Reading an antibody interface on Immunity protein 8

The surface this antibody Fv covers on Streptomyces Immunity protein 8 centers on a helix and the glycine- and arginine-rich loop that follows it. Around them lie a strand, further loops and part of a second helix.

Target: MSSHHSIFIHPGHPVDALVGDVALACGGRLRPTVNGPADYILGLSDATLELETEHGYGEDKGVPFERYEVVLTVRNSDGDMEREEVIARQIFHELAVLRRYWLVLVFDLQAVIDTAAPPGQRTFPPAGDR

Starting design: VH: EVQLVQSGAEVKKPGASVKVSCKASGYTPPIKEIYWVRQAPGQGLEWIGEIDLDYGDTNFNEKFKSRATLTVDTSTSTAYLELSSLRSEDTAVYYCARYGGMPYWGQGTLVTVSS VL: DIQMTQSPSSLSASVGDRVTITCKASQNVIFLLAWFQQKPGKAPKGLIYSASRLQSGVPSRFSGSGSGTDFTLTISSLQPEDFATYYCQQEYSDPLTFGQGTKVEIK

Predicted complex (target, then binder):
Amino acid sequence: MSSHHSIFIHPGHPVDALVGDVALACGGRLRPTVNGPADYILGLSDATLELETEHGYGEDKGVPFERYEVVLTVRNSDGDMEREEVIARQIFHELAVLRRYWLVLVFDLQAVIDTAAPPGQRTFPPAGDR
Amino acid sequence: EVQLVQSGAEVKKPGASVKVSCKASGYTPPIKEIYWVRQAPGQGLEWIGEIDLDYGDTNFNEKFKSRATLTVDTSTSTAYLELSSLRSEDTAVYYCARYGGMPYWGQGTLVTVSS
Amino acid sequence: DIQMTQSPSSLSASVGDRVTITCKASQNVIFLLAWFQQKPGKAPKGLIYSASRLQSGVPSRFSGSGSGTDFTLTISSLQPEDFATYYCQQEYSDPLTFGQGTKVEIK
């Protein structure tokens, strides 16, 4: 299990616009990857952002993670969890103010820190065939 | 409001070096990539490379890698491009820009290389 | 390097015209393509990112479409302030590369 901060995202659309919105939110370019679990990565010496456009996580503690098709993971290689959380919270906020995504911010895939939904929508995305 | 303010125009002789600054102010994203692009007179745009203002990580267009140095001063949020061994074909406007579909560009710095 | 080829290199148009500019990548760039506008003596300005997403503050008469290797920028009704040079840029792989530009001039 991840010991890092993750943002689970339901984009409601093809992922293409989301990748651009994540780049704007974080302030850097995510590069497509050819080999690995992530589909897009921004890698710095001490920090990595990994975007997976598909994942296998399911419902846990009442949160339907399977309805959030995308996961963005923030990793600090030096173990600076405070810096990692600052980065993750800033990205979460910038995506939330776009008012188009369902979001769940978690730590270690166990601790829900925050959630967001588009205005006038339910807390969680609709299940499949809605 | 995000602003990128660049240093003023430079005139250099072939073989010299030039150092262009780009000071960032306003919105402070968690990752602060700045990249450099140049435009020769009457020509298109050419990417030089990028640097992160906090981590200092760089990435270069291979064409420039041997002559270009990118640095940052984190205390002033200022990026620098230094280009050495200048030639007449290095005459261009040099821009800094913040990534994110490049919505925020500096005003440009004209570097003229002539004997 | 991925070569970006724009067509046409220049065009003349009148206010109110529909303008279409194309950009072809030498390799698949999926949707990682941006469009920029540049007026003489000014820095470029972002218009479109992710092939089709409008930058904040850009008028809705601008639209982008395409994926893979073939992309289009459309101005539905040309305005006086739209006479400029337009560039596409791929963001798929390093080095980032731009099209050669398309100059839109007043007829």
């Amino acid at each position: 299990m991840s010991s890092h901060h993750s943002i689970f995202i339901h984009p409601g659309h093809p992922v293409d616009a989301l990748v651009g919105d994540v780049a704007l939110a974080c302030g850097g370019r995510l590069r497509p990857t050819v080999n690995g679990p992530a589909d897009y990565i921004l890698g710095l010496s001490d920090a990595t952002l990994e975007l997976e456009t598909e994942h296998g996580y399911g419902e846990d503690k009442g949160v339907p993670f399977e309805r959030y098709e995308v996961v963005l993971t923030v990793r600090n290689s030096d173990g600076d969890m405070e810096r990692e959380e600052v980065i993750a919270r800033q990205i979460f906020h910038e995506l939330a103010v776009l008012r188009r995504y369902w979001l769940v911010l978690v730590f270690d895939l166990q601790a829900v820190i925050d959630t967001a939904a588009p205005p006038g929508q339910r807390t969680f995305p609709p299940a499949g065939d809605r | 409001e995000v602003q990128l303010v660049q240093s003023g125009a430079e005139v250099k002789k072939p073989g010299a070096s030039v150092k262009v600054s780009c000071k960032a102010s306003g919105y402070t994203p968690p990752i602060k990539e700045i990249y450099w692009v140049r435009q020769a007179p009457g020509q298109g745009l050419e990417w030089i490379g990028e640097i992160d203002l906090d981590y200092g990580d760089t990435n270069f267009n291979e064409k420039f890698k041997s002559r270009a140095t990118l640095t940052v001063d984190t205390s002033t949020s200022t990026a620098y491009l230094e280009l050495s061994s200048l030639r007449s074909e290095d005459t261009a406007v040099y821009y800094c820009a913040r990534y994110g579909g490049m919505p925020y560009w500096g005003q440009g710095t004209l570097v003229t290389v002539s004997s | 390097d991925i070569q970006m080829t724009q067509s046409p290199s220049s065009l003349s148009a009148s206010v109110g015209d529909r303008v279409t500019i194309t950009c072809k990548a030498s390799q698949n760039v999926i949707f990682l393509l941006a469009w920029f506008q540049q007026k003489p003596g000014k820095a470029p300005k972002g218009l479109i990112y992710s092939a089709s997403r409008l930058q904040s503050g850009v008028p809705s008469r601008f639209s982008g479409s395409g994926s893979g290797t073939d992309f289009t920028l459309t101005i539905s009704s040309l305005q006086p302030e739209d006479f400029a040079t337009y560039y596409c840029q791929q963001e798929y792989s390093d080095p980032l590369t731009f099209g050669q530009g398309t100059k839109v001039e007043i007829k």

All structures and binding outcomes here come from computation, and none has been measured. H: and L: mark the antibody's heavy and light chains, unprefixed residues are the target's, and numbering is sequential along each chain. Each mutant is compared with the working design, the best so far, and replaces it only by scoring above it.

1. Problem: What does H:E33->I/H:Y99->I/L:I30->R do to the starting design? Solution: The mutant is a better predicted binder and becomes the working design. In CDR-H1, H:I33 keeps the backbone hydrogen bond with G27 but gives up glutamate's contacts with G28 and R29. In CDR-H3, H:I99 covers G27, G28 and R29, where tyrosine covered A23, G28 and R29. In CDR-L1, isoleucine lay against Y40, whereas L:R30 hydrogen-bonds to it and reaches D16. A positive charge plausibly suits that acidic neighbor, but credit cannot be divided among the substitutions.

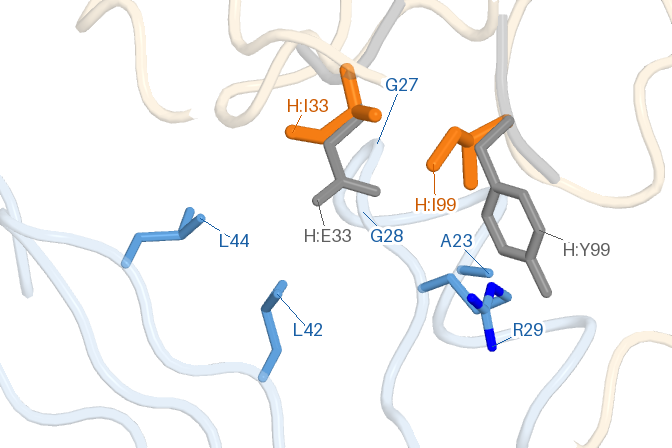
H:Y99->I and H:E33->I beside G27, G28 and R29, with old side chains gray, new ones orange and target residues blue. Here and below, any dashes link polar atoms that lie close in one sampled model; a bond that most other predictions lack is treated as absent in the text.

2. Problem: How does H:Y55->H/H:N59->M/L:F31->R fare? Solution: It scores far below the working design, and no reliable complex emerges. Beforehand, H:Y55 in CDR-H2 rests on D46 and R83, H:N59 grazes R31, and L:F31 lies against P14 and D16. Exchanging two large rings for more polar side chains may cost packing, even though arginine could complement D16.

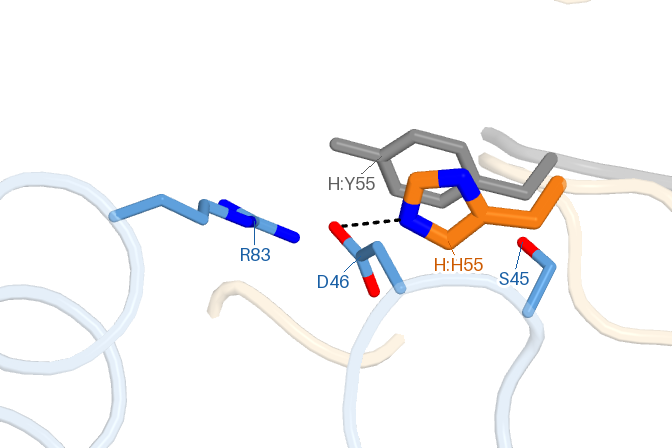
H:Y55->H near S45, D46 and R83.

3. Problem: What follows from H:I99->T/H:G100->F/L:R30->W? Solution: The calculation strongly disfavors it and cannot place the antibody with confidence. H:G100 only brushes A23 and L24, so a phenyl ring might crowd that helix. Threonine brings a hydroxyl to the contact with G27–R29, and tryptophan removes the positive charge beside D16.

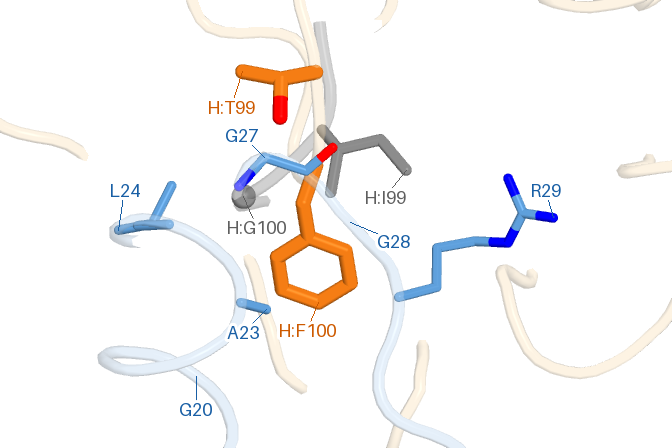
H:I99->T and H:G100->F near A23, L24 and G27–R29.

4. Problem: And H:P29->L/H:I33->L/L:Q55->A? Solution: This is a much poorer predicted binder, and it docks differently. H:P29 lay on C26 and G27, but its replacement finds no stable partner. H:L33 meets G43 and T48 instead of bonding to G27, while L:55, previously without a steady contact, now skims R83. The two CDR-H1 substitutions may reshape the loop that pairs with the target's backbone.

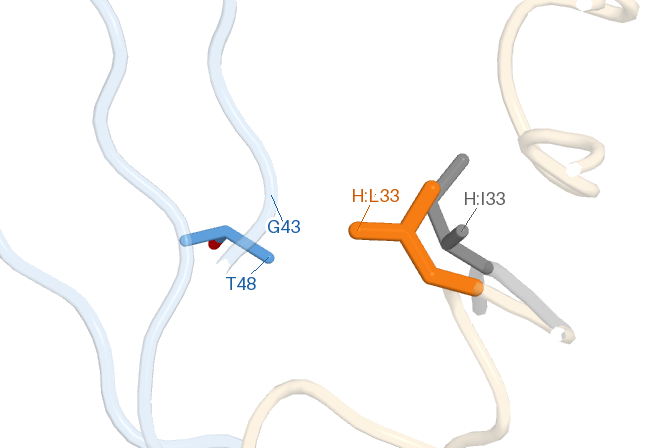
H:I33->L near G43 and T48, with the old binder laid onto the new pose.

5. Problem: Where does H:I99->L/L:R53->S/L:D94->E rank? Solution: Far below the working design, with no dependable pose. In CDR-L2, L:R53 forms a salt bridge with D21 and a hydrogen bond with Y101, and serine has neither its charge nor its reach. The other substitutions look milder, though glutamate lengthens the CDR-L3 acid that bridges R29 and R31, and leucine shifts the branch lying over G27–R29.

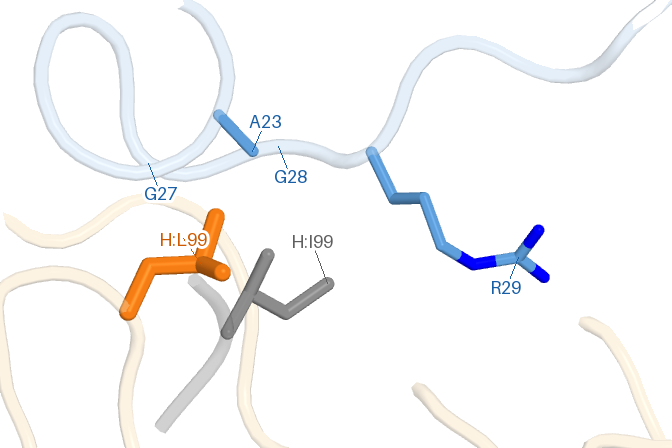
H:I99->L near G27–R29, with the mutant laid onto the earlier pose.

6. Problem: What is the effect of H:P29->I/H:P30->I/L:E91->L? Solution: It is predicted to weaken binding greatly. H:I29 still touches C26 and G27, but H:I30 trades C26 for V86, and its backbone hydrogen bond moves from R83 to Q90. The bond between H:I33 and G27 disappears, as does the backbone bond from L:91 to R29. Prolines restrict backbone motion, so the pair may hold CDR-H1 in register.

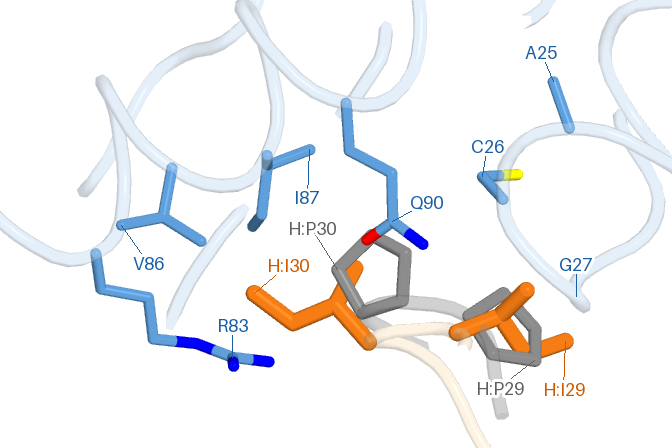
H:P30->I and H:P29->I among C26, G27, R83, V86, I87 and Q90.

7. Problem: How is L:Y49->H/L:R53->E/L:L96->K judged? Solution: It is predicted to be very harmful, and its placement is uncertain. Framework residue L:Y49 lies on G20 and L24 and hydrogen-bonds to D21, which the shorter histidine may not reach. In the old pose, L:E53 would face acidic D21 and L:K96 would face basic R29. Repulsion is a reasonable suspect, although the glutamate might suit nearby R100.

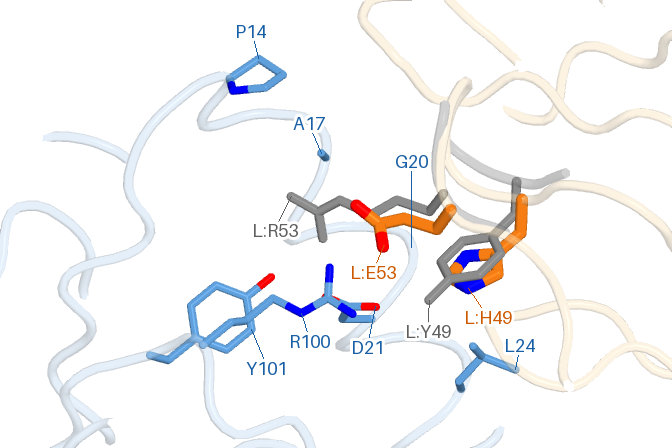
L:R53->E and L:Y49->H near D21, L24, R100 and Y101, with the mutant laid onto the earlier pose.

8. Problem: What comes of H:G100->P/L:Y92->L/L:D94->N? Solution: The mutant is heavily disfavored by the calculation, which settles on no trustworthy arrangement. Asparagine resembles aspartate in shape but cannot form salt bridges with R29 and R31. Proline constrains the backbone beside A23 and L24, and leucine replaces the ring resting on P32. Their separate effects are unresolved.

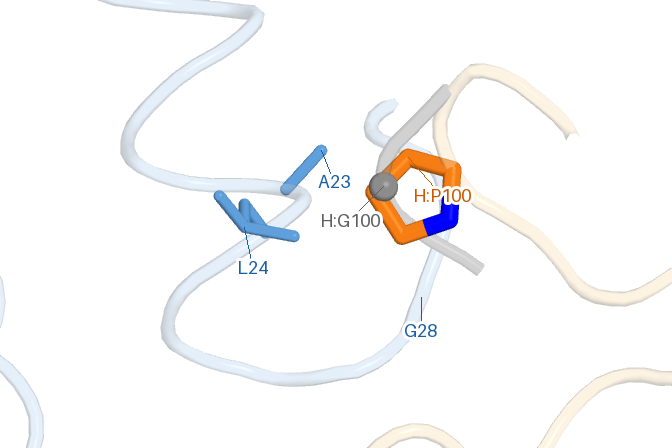
H:G100->P near A23, L24 and G28.

9. Problem: What about H:I33->H/H:I99->D/L:F31->Y? Solution: It is a far poorer predicted binder and adopts another pose. H:H33 moves from G27 to L42 and G43, H:D99 from G27–R29 to L44 and S45, and L:Y31 from P14 and D16 to L24. Burying a charge against the glycines may be costly, which could help explain the shift.

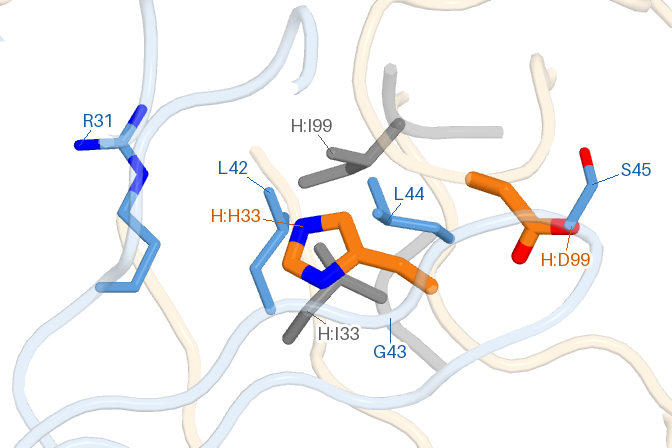
H:I99->D and H:I33->H near L42–S45, with the old binder laid onto the new pose.

10. Problem: Does H:Y55->R/H:D57->Y/L:S50->R help or hurt? Solution: It is predicted to hurt severely, leaving no credible complex. H:D57 sits near like-charged D46, but it also hydrogen-bonds to both the side chain and backbone of S45, a fit tyrosine is unlikely to copy. H:R55 would approach R83 as well as D46, and L:R50 adds bulk where a small serine meets A17.

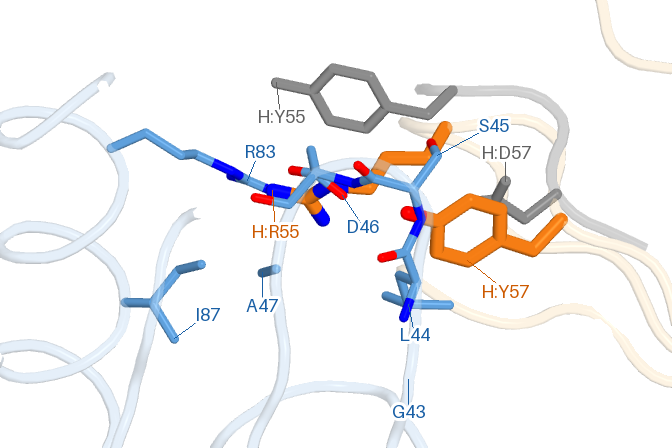
H:D57->Y and H:Y55->R near S45, D46 and R83, with the mutant laid onto the earlier pose.

11. Problem: How does H:I99->V/H:P103->G/L:R30->E compare? Solution: It scores much lower, and its binding mode is unresolved. Glutamate puts a negative charge where L:R30 meets D16 and Y40. Glycine removes the proline ring lying on L24 and may loosen CDR-H3, while valine trims the side chain over G27–R29. Any of these could contribute.

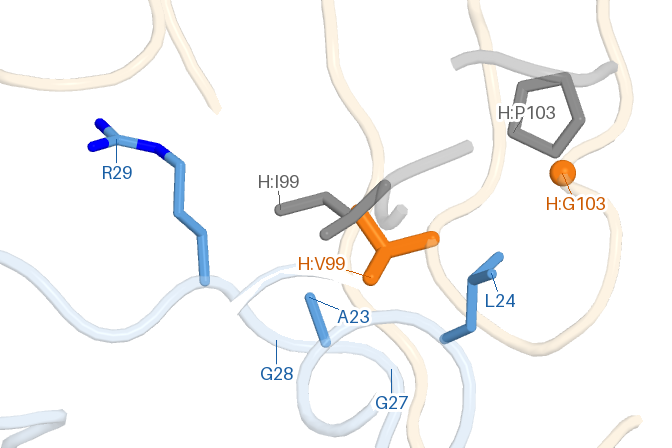
H:I99->V and H:P103->G near L24 and G27–R29, with the mutant laid onto the earlier pose.

12. Problem: What happens with H:Y55->L/L:Y49->F/L:D94->G? Solution: Predicted binding weakens sharply, and no pose is convincing. Phenylalanine keeps the ring of L:Y49 but lacks its hydroxyl for D21. Glycine removes the acid facing R29 and R31, and leucine replaces the ring on D46 and R83. Losing polar partners at separate sites is a plausible cause.

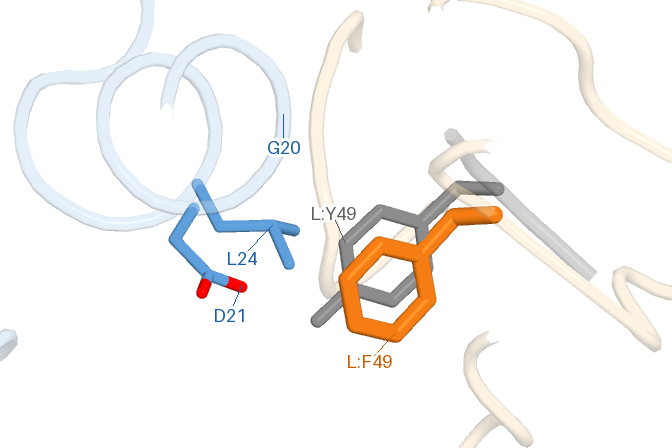
L:Y49->F near G20, D21 and L24, with the mutant laid onto the earlier pose.

13. Problem: What does H:P29->L/L:E91->L/L:Y92->L yield? Solution: A poorer predicted binder, though the drop is smaller than in the preceding mutant. All three leucines keep their predecessors' contacts: H:L29 with C26 and G27, L:L91 with R29, and L:L92 with P32. Elsewhere, H:Y27 loses a hydrogen bond to Q90 and H:Y55 gains one to D46. The contacts do not clearly explain the decline.

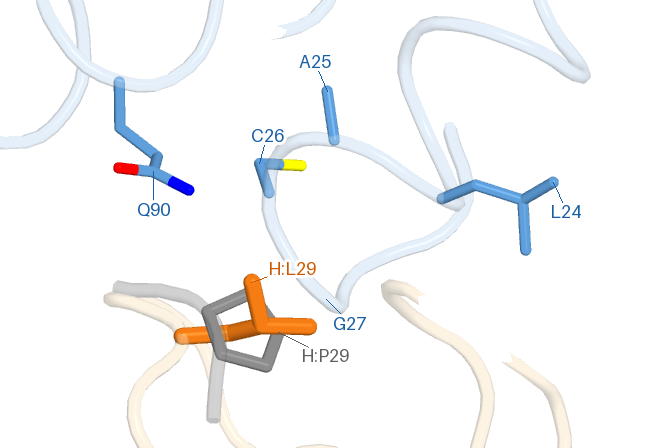
H:P29->L near C26, G27 and Q90.

14. Problem: What is the verdict on H:I31->N/H:D52->V/L:E91->D? Solution: The calculation strongly disfavors it and offers no firm pose. H:I31 bonds to the backbone of C26 and nestles against C26, G27, L44 and L49, a nonpolar patch that probably suits asparagine poorly. Valine removes a like charge near D46, but any benefit is hidden. Aspartate shortens the side chain lying against R29.

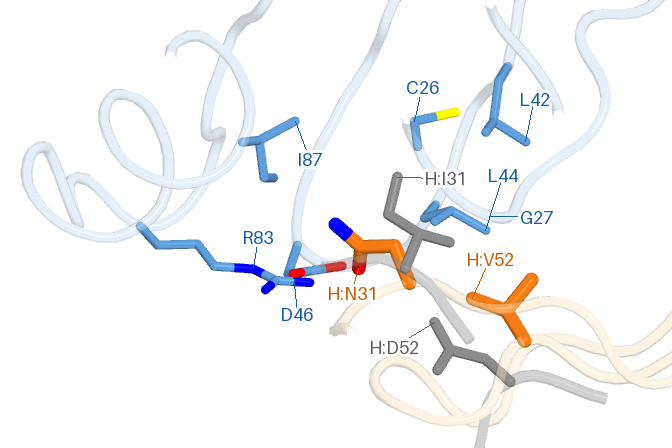
H:I31->N and H:D52->V near C26, G27, L44 and D46, with the mutant laid onto the earlier pose.

15. Problem: How does H:T58->K/H:I99->P/L:Y92->L fare? Solution: It is predicted to strengthen binding and becomes the working design. H:P99 keeps G27 and G28 but releases R29, and H:I33 now touches G28. L:L92 rests on P32 as tyrosine did, while CDR-H2 position H:58 has no lasting contact before or after. Hydrogen bonds from H:Y27 to Q90 and L:E91 to R29 are lost, so the contacts hardly explain the gain. Proline may stiffen CDR-H3, but no mutant isolates it.

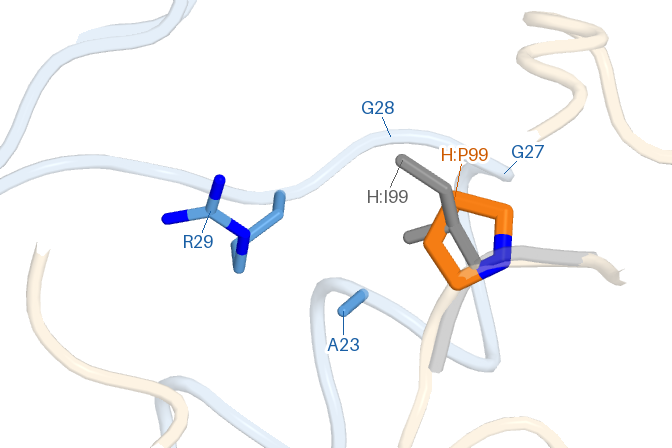
H:I99->P near G27, G28 and R29.

The best design combines mutants 1 and 15, carrying H:E33->I/H:T58->K/H:Y99->P/L:I30->R/L:Y92->L. It is a far better predicted binder than the start, with a confidently modelled interface.

Final design: VH: EVQLVQSGAEVKKPGASVKVSCKASGYTPPIKIIYWVRQAPGQGLEWIGEIDLDYGDKNFNEKFKSRATLTVDTSTSTAYLELSSLRSEDTAVYYCARPGGMPYWGQGTLVTVSS VL: DIQMTQSPSSLSASVGDRVTITCKASQNVRFLLAWFQQKPGKAPKGLIYSASRLQSGVPSRFSGSGSGTDFTLTISSLQPEDFATYYCQQELSDPLTFGQGTKVEIK

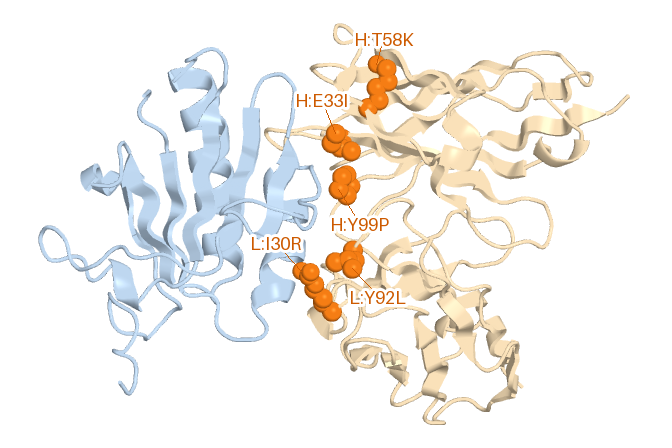
The whole final complex, with the target pale blue, the binder pale orange and side chains that differ from the start as orange spheres.

What does this target want? Because substitutions always come in groups, the preferences are inferences. At the center, the predictions favor a CDR-H1 that pairs with the backbone of C26 and G27, with prolines at H:29 and H:30 and isoleucines at H:31 and H:33. Proline or isoleucine at H:99 covers the glycines, although similar aliphatic residues there appear in poorly scoring mutants. Glycine at H:100 and proline at H:103 suit the helix around L24, and either leucine or tyrosine at L:92 can cover P32.

Around that center, the predictions favor matched polar partners: L:R30 for D16 and Y40, L:Y49 and L:R53 for D21, L:D94 for R29 and R31, and H:D57 for S45. They also favor keeping the rings of H:Y55 and L:F31. They argue against stripping or reversing the paired charges, putting polar side chains into the nonpolar center, and adding bulk against the helix.